# Nanobody replacements against an anti-sigma factor

The target is an anti-sigma factor from Pseudomonadota, possibly a single domain of it. Its site is largely helical, mixing acidic side chains with hydrophobic ones. All structures and binding effects here are computed, and none is measured.

Target sequence: MSKNAIALEVSQDEALVLFEWLAELDSNNSGPADGSAEQKVLWKLEGQLERLLVEPLESDYQQLVEEARRNVLATS

Starting nanobody: QVQLQESGGGLVQAGDSLRLSCAASGRTGSIKFMGWFRQAPGKEREFVAGILWRGDVTHYADFVKGRFTISRDNVKNTVYLQMNSLKPEDTAVYYCAAGLTYYGLLRPESYDYWGQGTQVTVSS

Structure prediction before any mutation:
Amino acid sequence: MSKNAIALEVSQDEALVLFEWLAELDSNNSGPADGSAEQKVLWKLEGQLERLLVEPLESDYQQLVEEARRNVLATS
Amino acid sequence: QVQLQESGGGLVQAGDSLRLSCAASGRTGSIKFMGWFRQAPGKEREFVAGILWRGDVTHYADFVKGRFTISRDNVKNTVYLQMNSLKPEDTAVYYCAAGLTYYGLLRPESYDYWGQGTQVTVSS
Repeated sequence: MSKNAIALEVSQDEALVLFEWLAELDSNNSGPADGSAEQKVLWKLEGQLERLLVEPLESDYQQLVEEARRNVLATS
Repeated sequence: QVQLQESGGGLVQAGDSLRLSCAASGRTGSIKFMGWFRQAPGKEREFVAGILWRGDVTHYADFVKGRFTISRDNVKNTVYLQMNSLKPEDTAVYYCAAGLTYYGLLRPESYDYWGQGTQVTVSS
């Protein structure tokens, strides 16, 4: 894990927006082709977000996503 | 569509171990969570253990108290439940379930796909 890694920084709101978008790609079958390098990378990111975010386990998840979207858009 | 098949149930004595398996097939790329639920006669189906699919994040019901371990084989799309130190109170039909959303993971009504169940019976 530690070697040759690049760390990126996003806010918690940005991470939650990204996380839900990645989930939507899977659900809508609109992500990269099955077996592609792109799919593998996006699923890796989704897994990292699962470990970092607790919101998916809470009943307020949809409300938290909606608030995160508004906050991201408000920083114009 | 996702199909789930459980295996590994049986009759054992208190203190014994069992390992349950749940193989997922079909359109498995949309799965976010796989979990085990159980239902004893006259009781409601209750959460036992679950695993978030991409990051292997695990969750356990309080009654498990370290006795059960959930794991998965990411190559085979298979989830396992290792049950140690079994008690008569663990007697139930155990169901594998798969969910397509990241919320409501402890509630049976949030899951879209279910296996047929496998009986676990623990005699005293």

Numbering runs sequentially along each chain, without an antibody scheme. Each trial alters the parent sequence, meaning the best binder so far.

## Y103K

The binder's CDR3 residue Tyr103 rests against target Tyr61 and Gln62. Is Y103K predicted to bind worse than the parent sequence? No, it is about equivalent, and is not kept. Lysine only grazes target Glu58 and Ser59, suggesting that the ring's contacts contribute little.

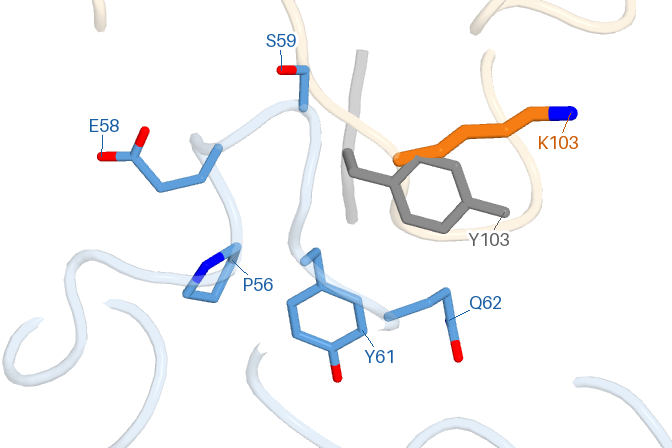
Y103K near target Tyr61 and Gln62, with the old side chain gray, the new one orange and target residues blue. Dashes in these pictures mark polar contacts in a single prediction; the text counts only contacts that most of the models share.

## R54T, G55S and Y102I

Binder Arg54 lies against target Trp43, Glu46 and Glu50, and Gly55 makes backbone hydrogen bonds to Glu50 and Arg51. Binder Tyr102 covers Phe19, Ala23 and Pro56 and hydrogen-bonds to both glutamates. Do these replacements sacrifice predicted binding strength? Yes, heavily, and they are dropped. No reliable pose emerges. Losing the arginine's charge and the tyrosine's hydroxyl may be responsible, but the effects cannot be separated.

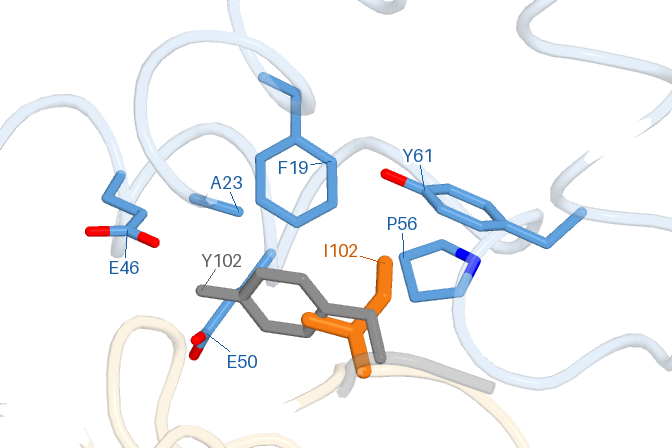
Y102I laid onto the earlier pose, near target Phe19, Glu46 and Glu50.

## L52F, G55S and R107Y

Binder Leu52 touches target Glu50, Gly55 bonds through its backbone, and Arg107 brushes target Ser59. Is the interaction likely to be reinforced? Yes, greatly, and this becomes the parent sequence.

Phe52 reaches target Pro56 and Leu57, Ser55 adds a hydrogen bond to Glu50, and Tyr107 settles against Ser59. Binder Arg54 gains a salt bridge to Glu46, while Gly104 and Leu105 bond to Pro56's backbone. Fuller hydrophobic coverage and added polar bonds plausibly share the credit.

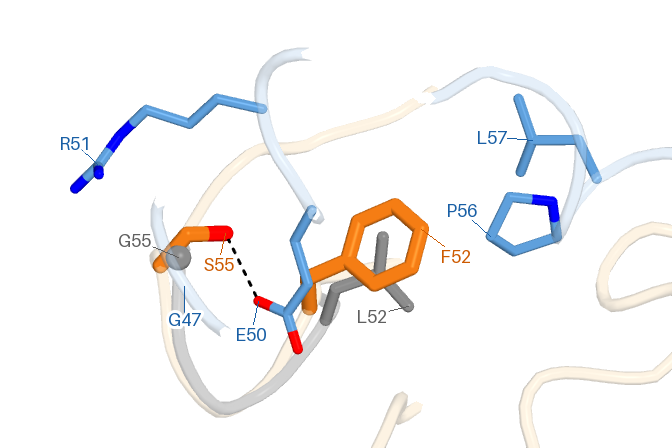
G55S and L52F beside target Glu50, Pro56 and Leu57.

## F33Q

The binder's Phe33, in CDR1, has no steady target contact. Is F33Q predicted to bind worse? No, it is better, and is carried forward. Glutamine just reaches target Pro56, and binder Leu105 shifts its packing from Pro56 to Leu57. The benefit may be indirect, since so faint a new contact explains little.

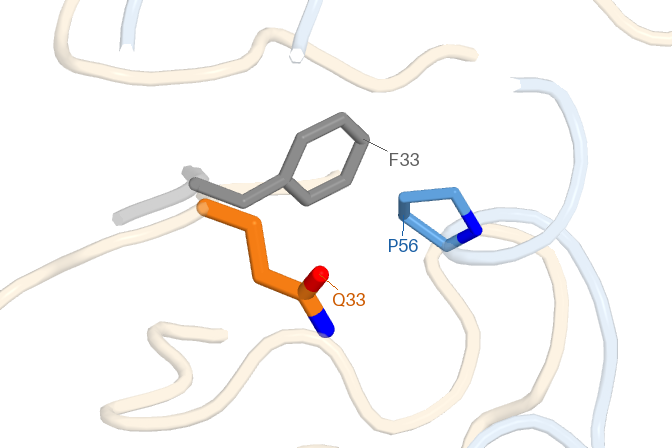
F33Q near target Pro56.

## F52L, S55G and Y107E

Binder Phe52 spans target Glu50, Pro56 and Leu57, Ser55 hydrogen-bonds to Glu50, and Tyr107 lies on Glu58 and Ser59. Do these replacements sacrifice predicted strength? Yes, a great deal, so the parent sequence stays. Leucine touches only Glu50, glycine keeps only a backbone bond, and glutamate skims Ser59. The Arg54 salt bridge to target Glu46 also disappears, suggesting a broadly loosened interface.

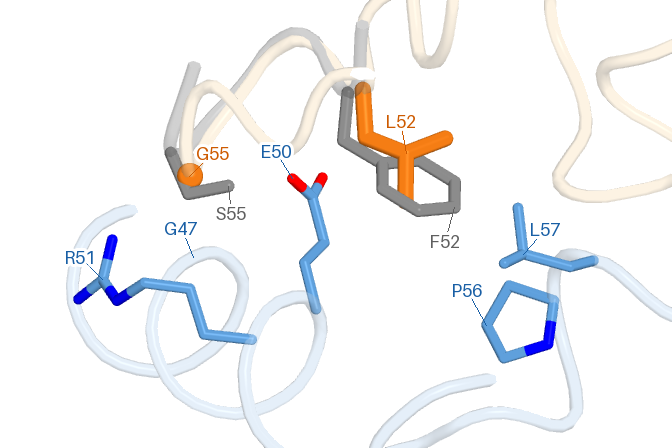
S55G and F52L beside target Glu50, Pro56 and Leu57.

## Y107R

Binder Tyr107 contacts the target loop at Glu58 and Ser59. Is Y107R likely to reinforce the interaction? No, it likely undermines it, and tyrosine stays. Arginine touches Ser59 alone and forms no salt bridge with Glu58, so its charge apparently goes unrewarded.

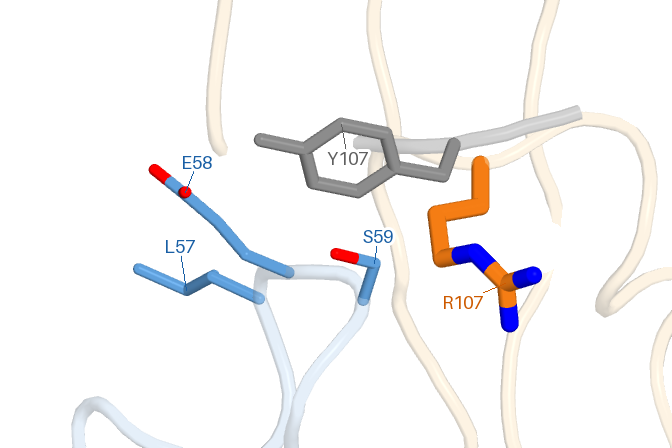
Y107R near target Glu58 and Ser59.

## S30F, R54W and L105A

Binder Ser30 grazes target Asp26, Arg54 forms salt bridges with Asp26 and Glu46, and Leu105 touches Leu57. Is this variant predicted to bind worse? Yes, far worse, and it is discarded. Phe30 meets Asp26, and Ala105 retains the leucine's partners. Trp54 hydrogen-bonds to Glu46 but cannot form salt bridges, a likely cost, though not isolated here.

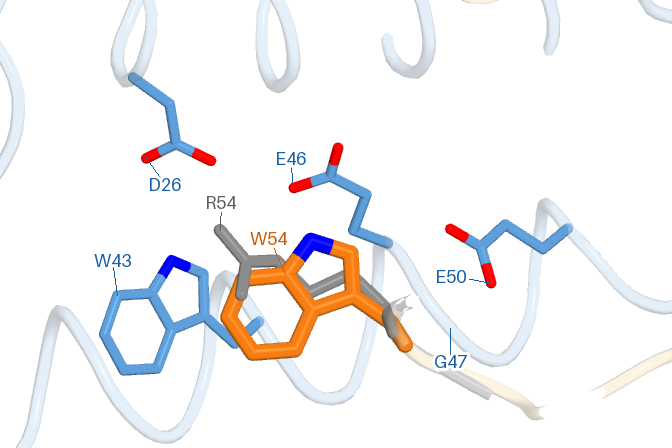
R54W near target Asp26, Trp43 and Glu46.

## Y103V

Binder Tyr103 leans on target Tyr61 and hydrogen-bonds to Gln62. Does Y103V sacrifice predicted strength? No, strength is roughly preserved, and the parent sequence stands. Valine makes only glancing contacts with target Glu58, Ser59 and Tyr61, again suggesting a tolerant position.

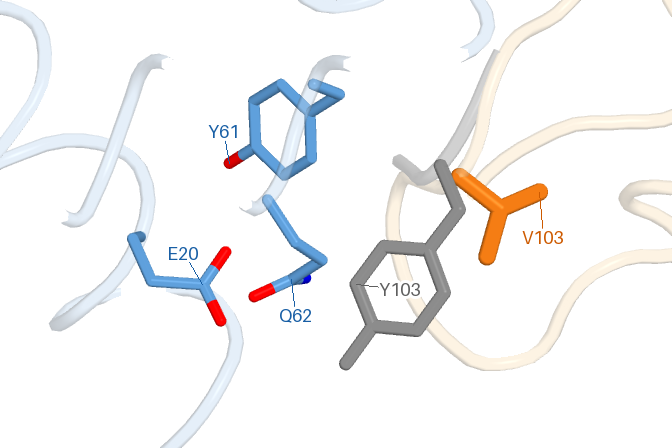
Y103V near target Tyr61 and Gln62.

## F52G, S55G and L106A

Binder Phe52 and Leu106 both contact target Leu57, while Ser55 bonds to Glu50. Is the interaction likely to be reinforced? No, it is likely undermined severely, and the variant is dropped. No dependable pose is found. Shrinking all three side chains probably strips away both hydrophobic and polar support.

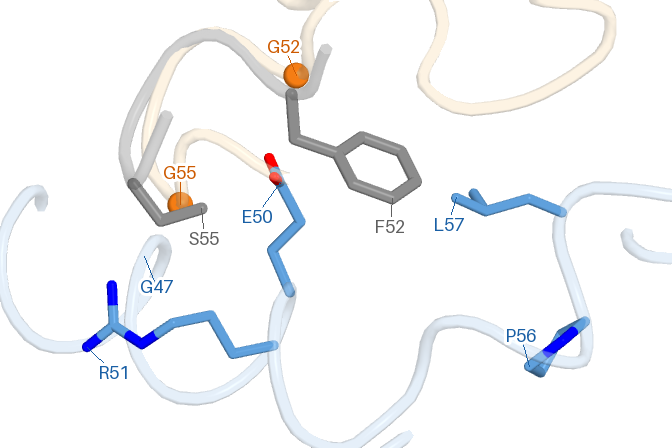
S55G and F52G with target Glu50, Pro56 and Leu57.

## Q33F, F52L and Y107R

Binder Gln33 brushes target Pro56, Phe52 covers Pro56 and Leu57, and Tyr107 meets Glu58 and Ser59. Is the variant predicted to bind worse? Yes, much worse, and it is not kept. Phe33 and Arg107 lack steady contacts, Leu52 misses Pro56, and binder His59 and Leu106 leave target Leu57. Keeping Ser55 apparently cannot offset these reversions.

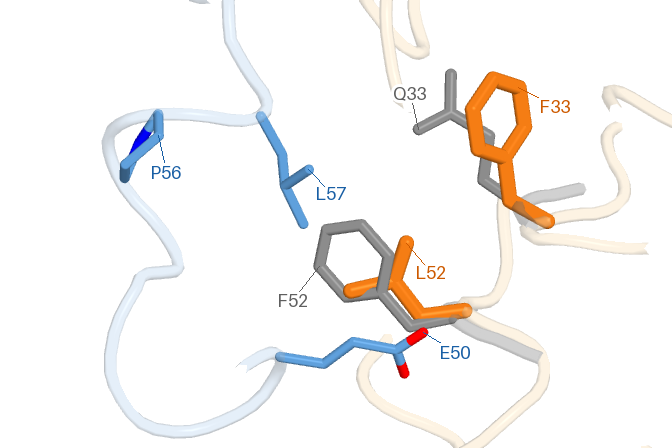
F52L and Q33F near target Glu50, Pro56 and Leu57.

## L106I

Binder Leu106 sits against target Leu57. Does L106I sacrifice predicted strength? Yes, sharply, so leucine stays. Isoleucine hardly reaches Leu57. It is equally large but branches closer to the backbone, so shape seems to matter as well as hydrophobicity.

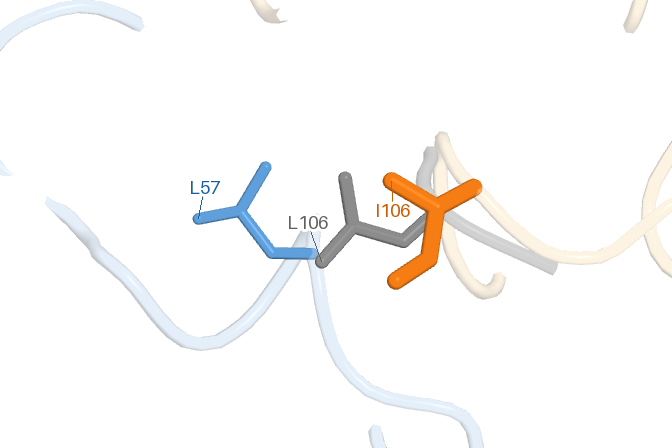
L106I beside target Leu57.

## Y107D

Binder Tyr107 rests on target Glu58 and Ser59. Is Y107D likely to reinforce the interaction? No, it is likely left about as is, and tyrosine remains. Aspartate touches only Ser59, so a ring seems unnecessary. Arginine had the same partner yet fared worse, a difference the contacts do not explain.

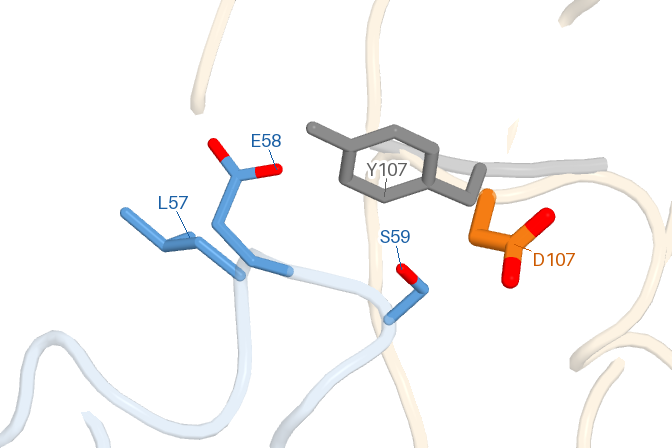
Y107D near target Glu58 and Ser59.

## S55R

Binder Ser55 fits against target Gly47, Glu50 and Arg51, hydrogen-bonding to Glu50. Is S55R predicted to bind worse? Yes, and serine is retained. Arginine forms salt bridges with target Asp26, Glu46 and Glu50, but binder Lys32 loses its own to Asp26 and Glu46. The newcomer seems to compete for acids already paired.

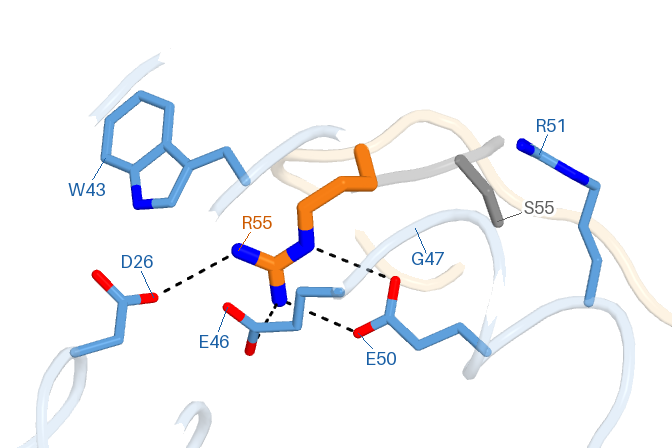
S55R among target Asp26, Glu46 and Glu50.

## H59L

Binder His59 contacts target Leu57. Does H59L sacrifice predicted strength? Yes, greatly, and histidine stays. The variant has no trustworthy pose. Histidine's flat shape or polarity may matter, but its one contact does not explain so large a loss.

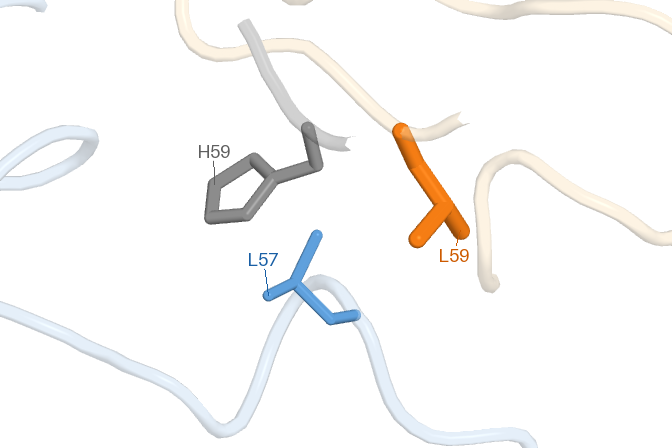
H59L with target Leu57.

## R54G

Binder Arg54 pairs with target Asp26 and Glu46 and lies along Trp43 and Glu50. Is R54G likely to reinforce the interaction? No, it likely undermines it badly, and is rejected. Glycine makes no steady contact, and binder Lys32 also loses both salt bridges. The long, positive side chain probably anchors this region.

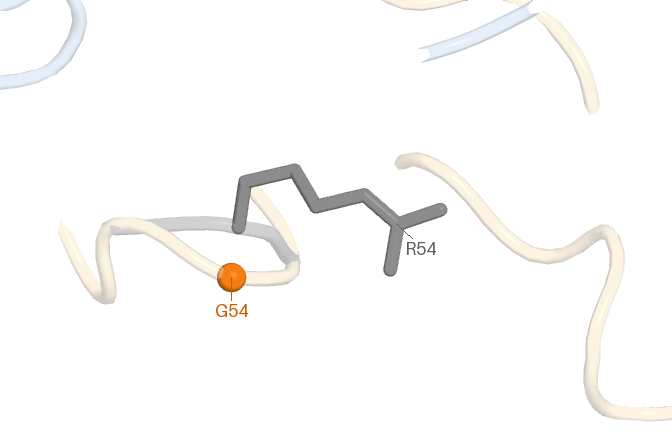
R54G, with the old binder laid onto the new pose and no target residue close enough to draw.

## V57S, Y103R and S110G

Binder Val57 touches target Arg51, Tyr103 meets Tyr61 and Gln62, and Ser110 has no steady partner. Is this variant predicted to bind worse? No, it is about equivalent, and the parent sequence stands. Ser57 skims target Glu50 and Arg51, Arg103 contacts Gln62, and Gly110 remains unengaged. These positions appear peripheral.

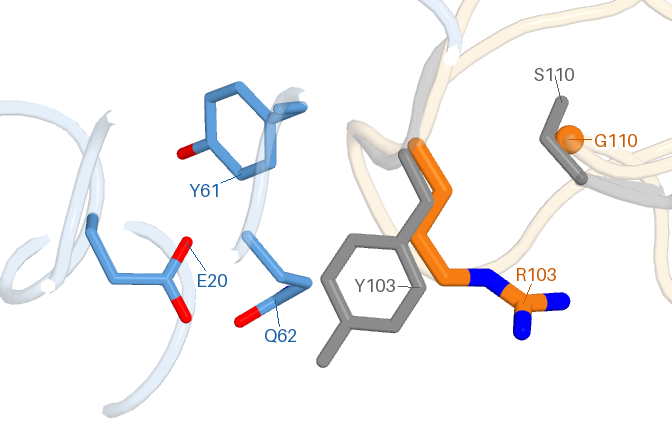
Y103R and S110G, with target Glu20, Tyr61 and Gln62.

## R54K

Binder Arg54 bridges target Asp26 and Glu46 and rests on Trp43. Does R54K sacrifice predicted strength? No, strength is about preserved, though arginine is kept. Lysine maintains these contacts, while binder Lys32 loses its bridge to Glu46. Positive charge with sufficient reach seems to be what counts.

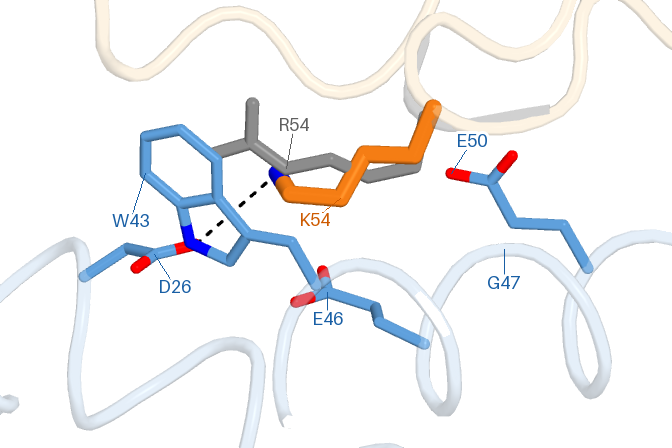
R54K near target Asp26, Trp43 and Glu46.

## L100M, Y103R and G104F

Binder Leu100 grazes target Ser27, Tyr103 contacts Tyr61 and Gln62, and Gly104 bonds to Pro56's backbone. Is the interaction likely to be reinforced? No, it is likely much undermined, and the variant is dropped.

Met100 and Arg103 touch the target only lightly. Phe104 contacts target Leu57, Glu58 and Ser59, but both backbone bonds to Pro56 vanish. Since Arg103 was tolerated earlier, bulk replacing glycine is the likeliest cause, though it is not tested alone.

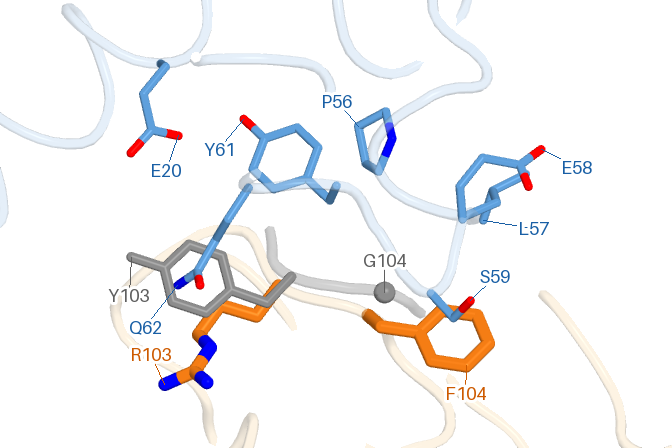
G104F and Y103R near target Pro56, Leu57 and Gln62.

## What this target wants from a binder

The best design carries F33Q, L52F, G55S and R107Y. It is predicted to bind far better than the start, with a confidently modelled interface.

Final nanobody: QVQLQESGGGLVQAGDSLRLSCAASGRTGSIKQMGWFRQAPGKEREFVAGIFWRSDVTHYADFVKGRFTISRDNVKNTVYLQMNSLKPEDTAVYYCAAGLTYYGLLYPESYDYWGQGTQVTVSS

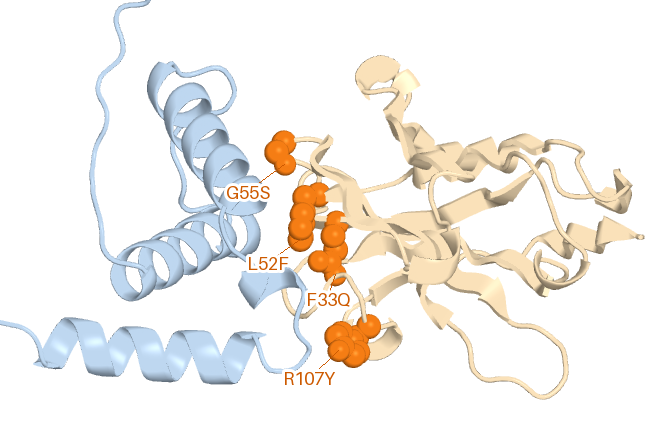
The final complex, target pale blue and binder pale orange, with side chains that differ from the start as orange spheres.

At the target's acidic patch of Asp26, Glu46 and Glu50, the predictions favor arginine or lysine at binder position 54, alongside Lys32. A small hydrogen-bonding serine suits position 55. Binder Tyr102 combines packing with bonds to both glutamates, although it is never replaced alone.

Around target Pro56 and Leu57, they favor binder Phe52, His59 and Leu106, with the backbone of Gly104 and Leu105 free to hydrogen-bond. Glutamine is preferred to phenylalanine at binder position 33. Position 103 accepts varied side chains, and 107 takes tyrosine or aspartate.

The predictions argue against removing the positive side chain at 54, arginine at 55 or 107, leucine at 59, isoleucine at 106 and, less certainly, bulk at 104.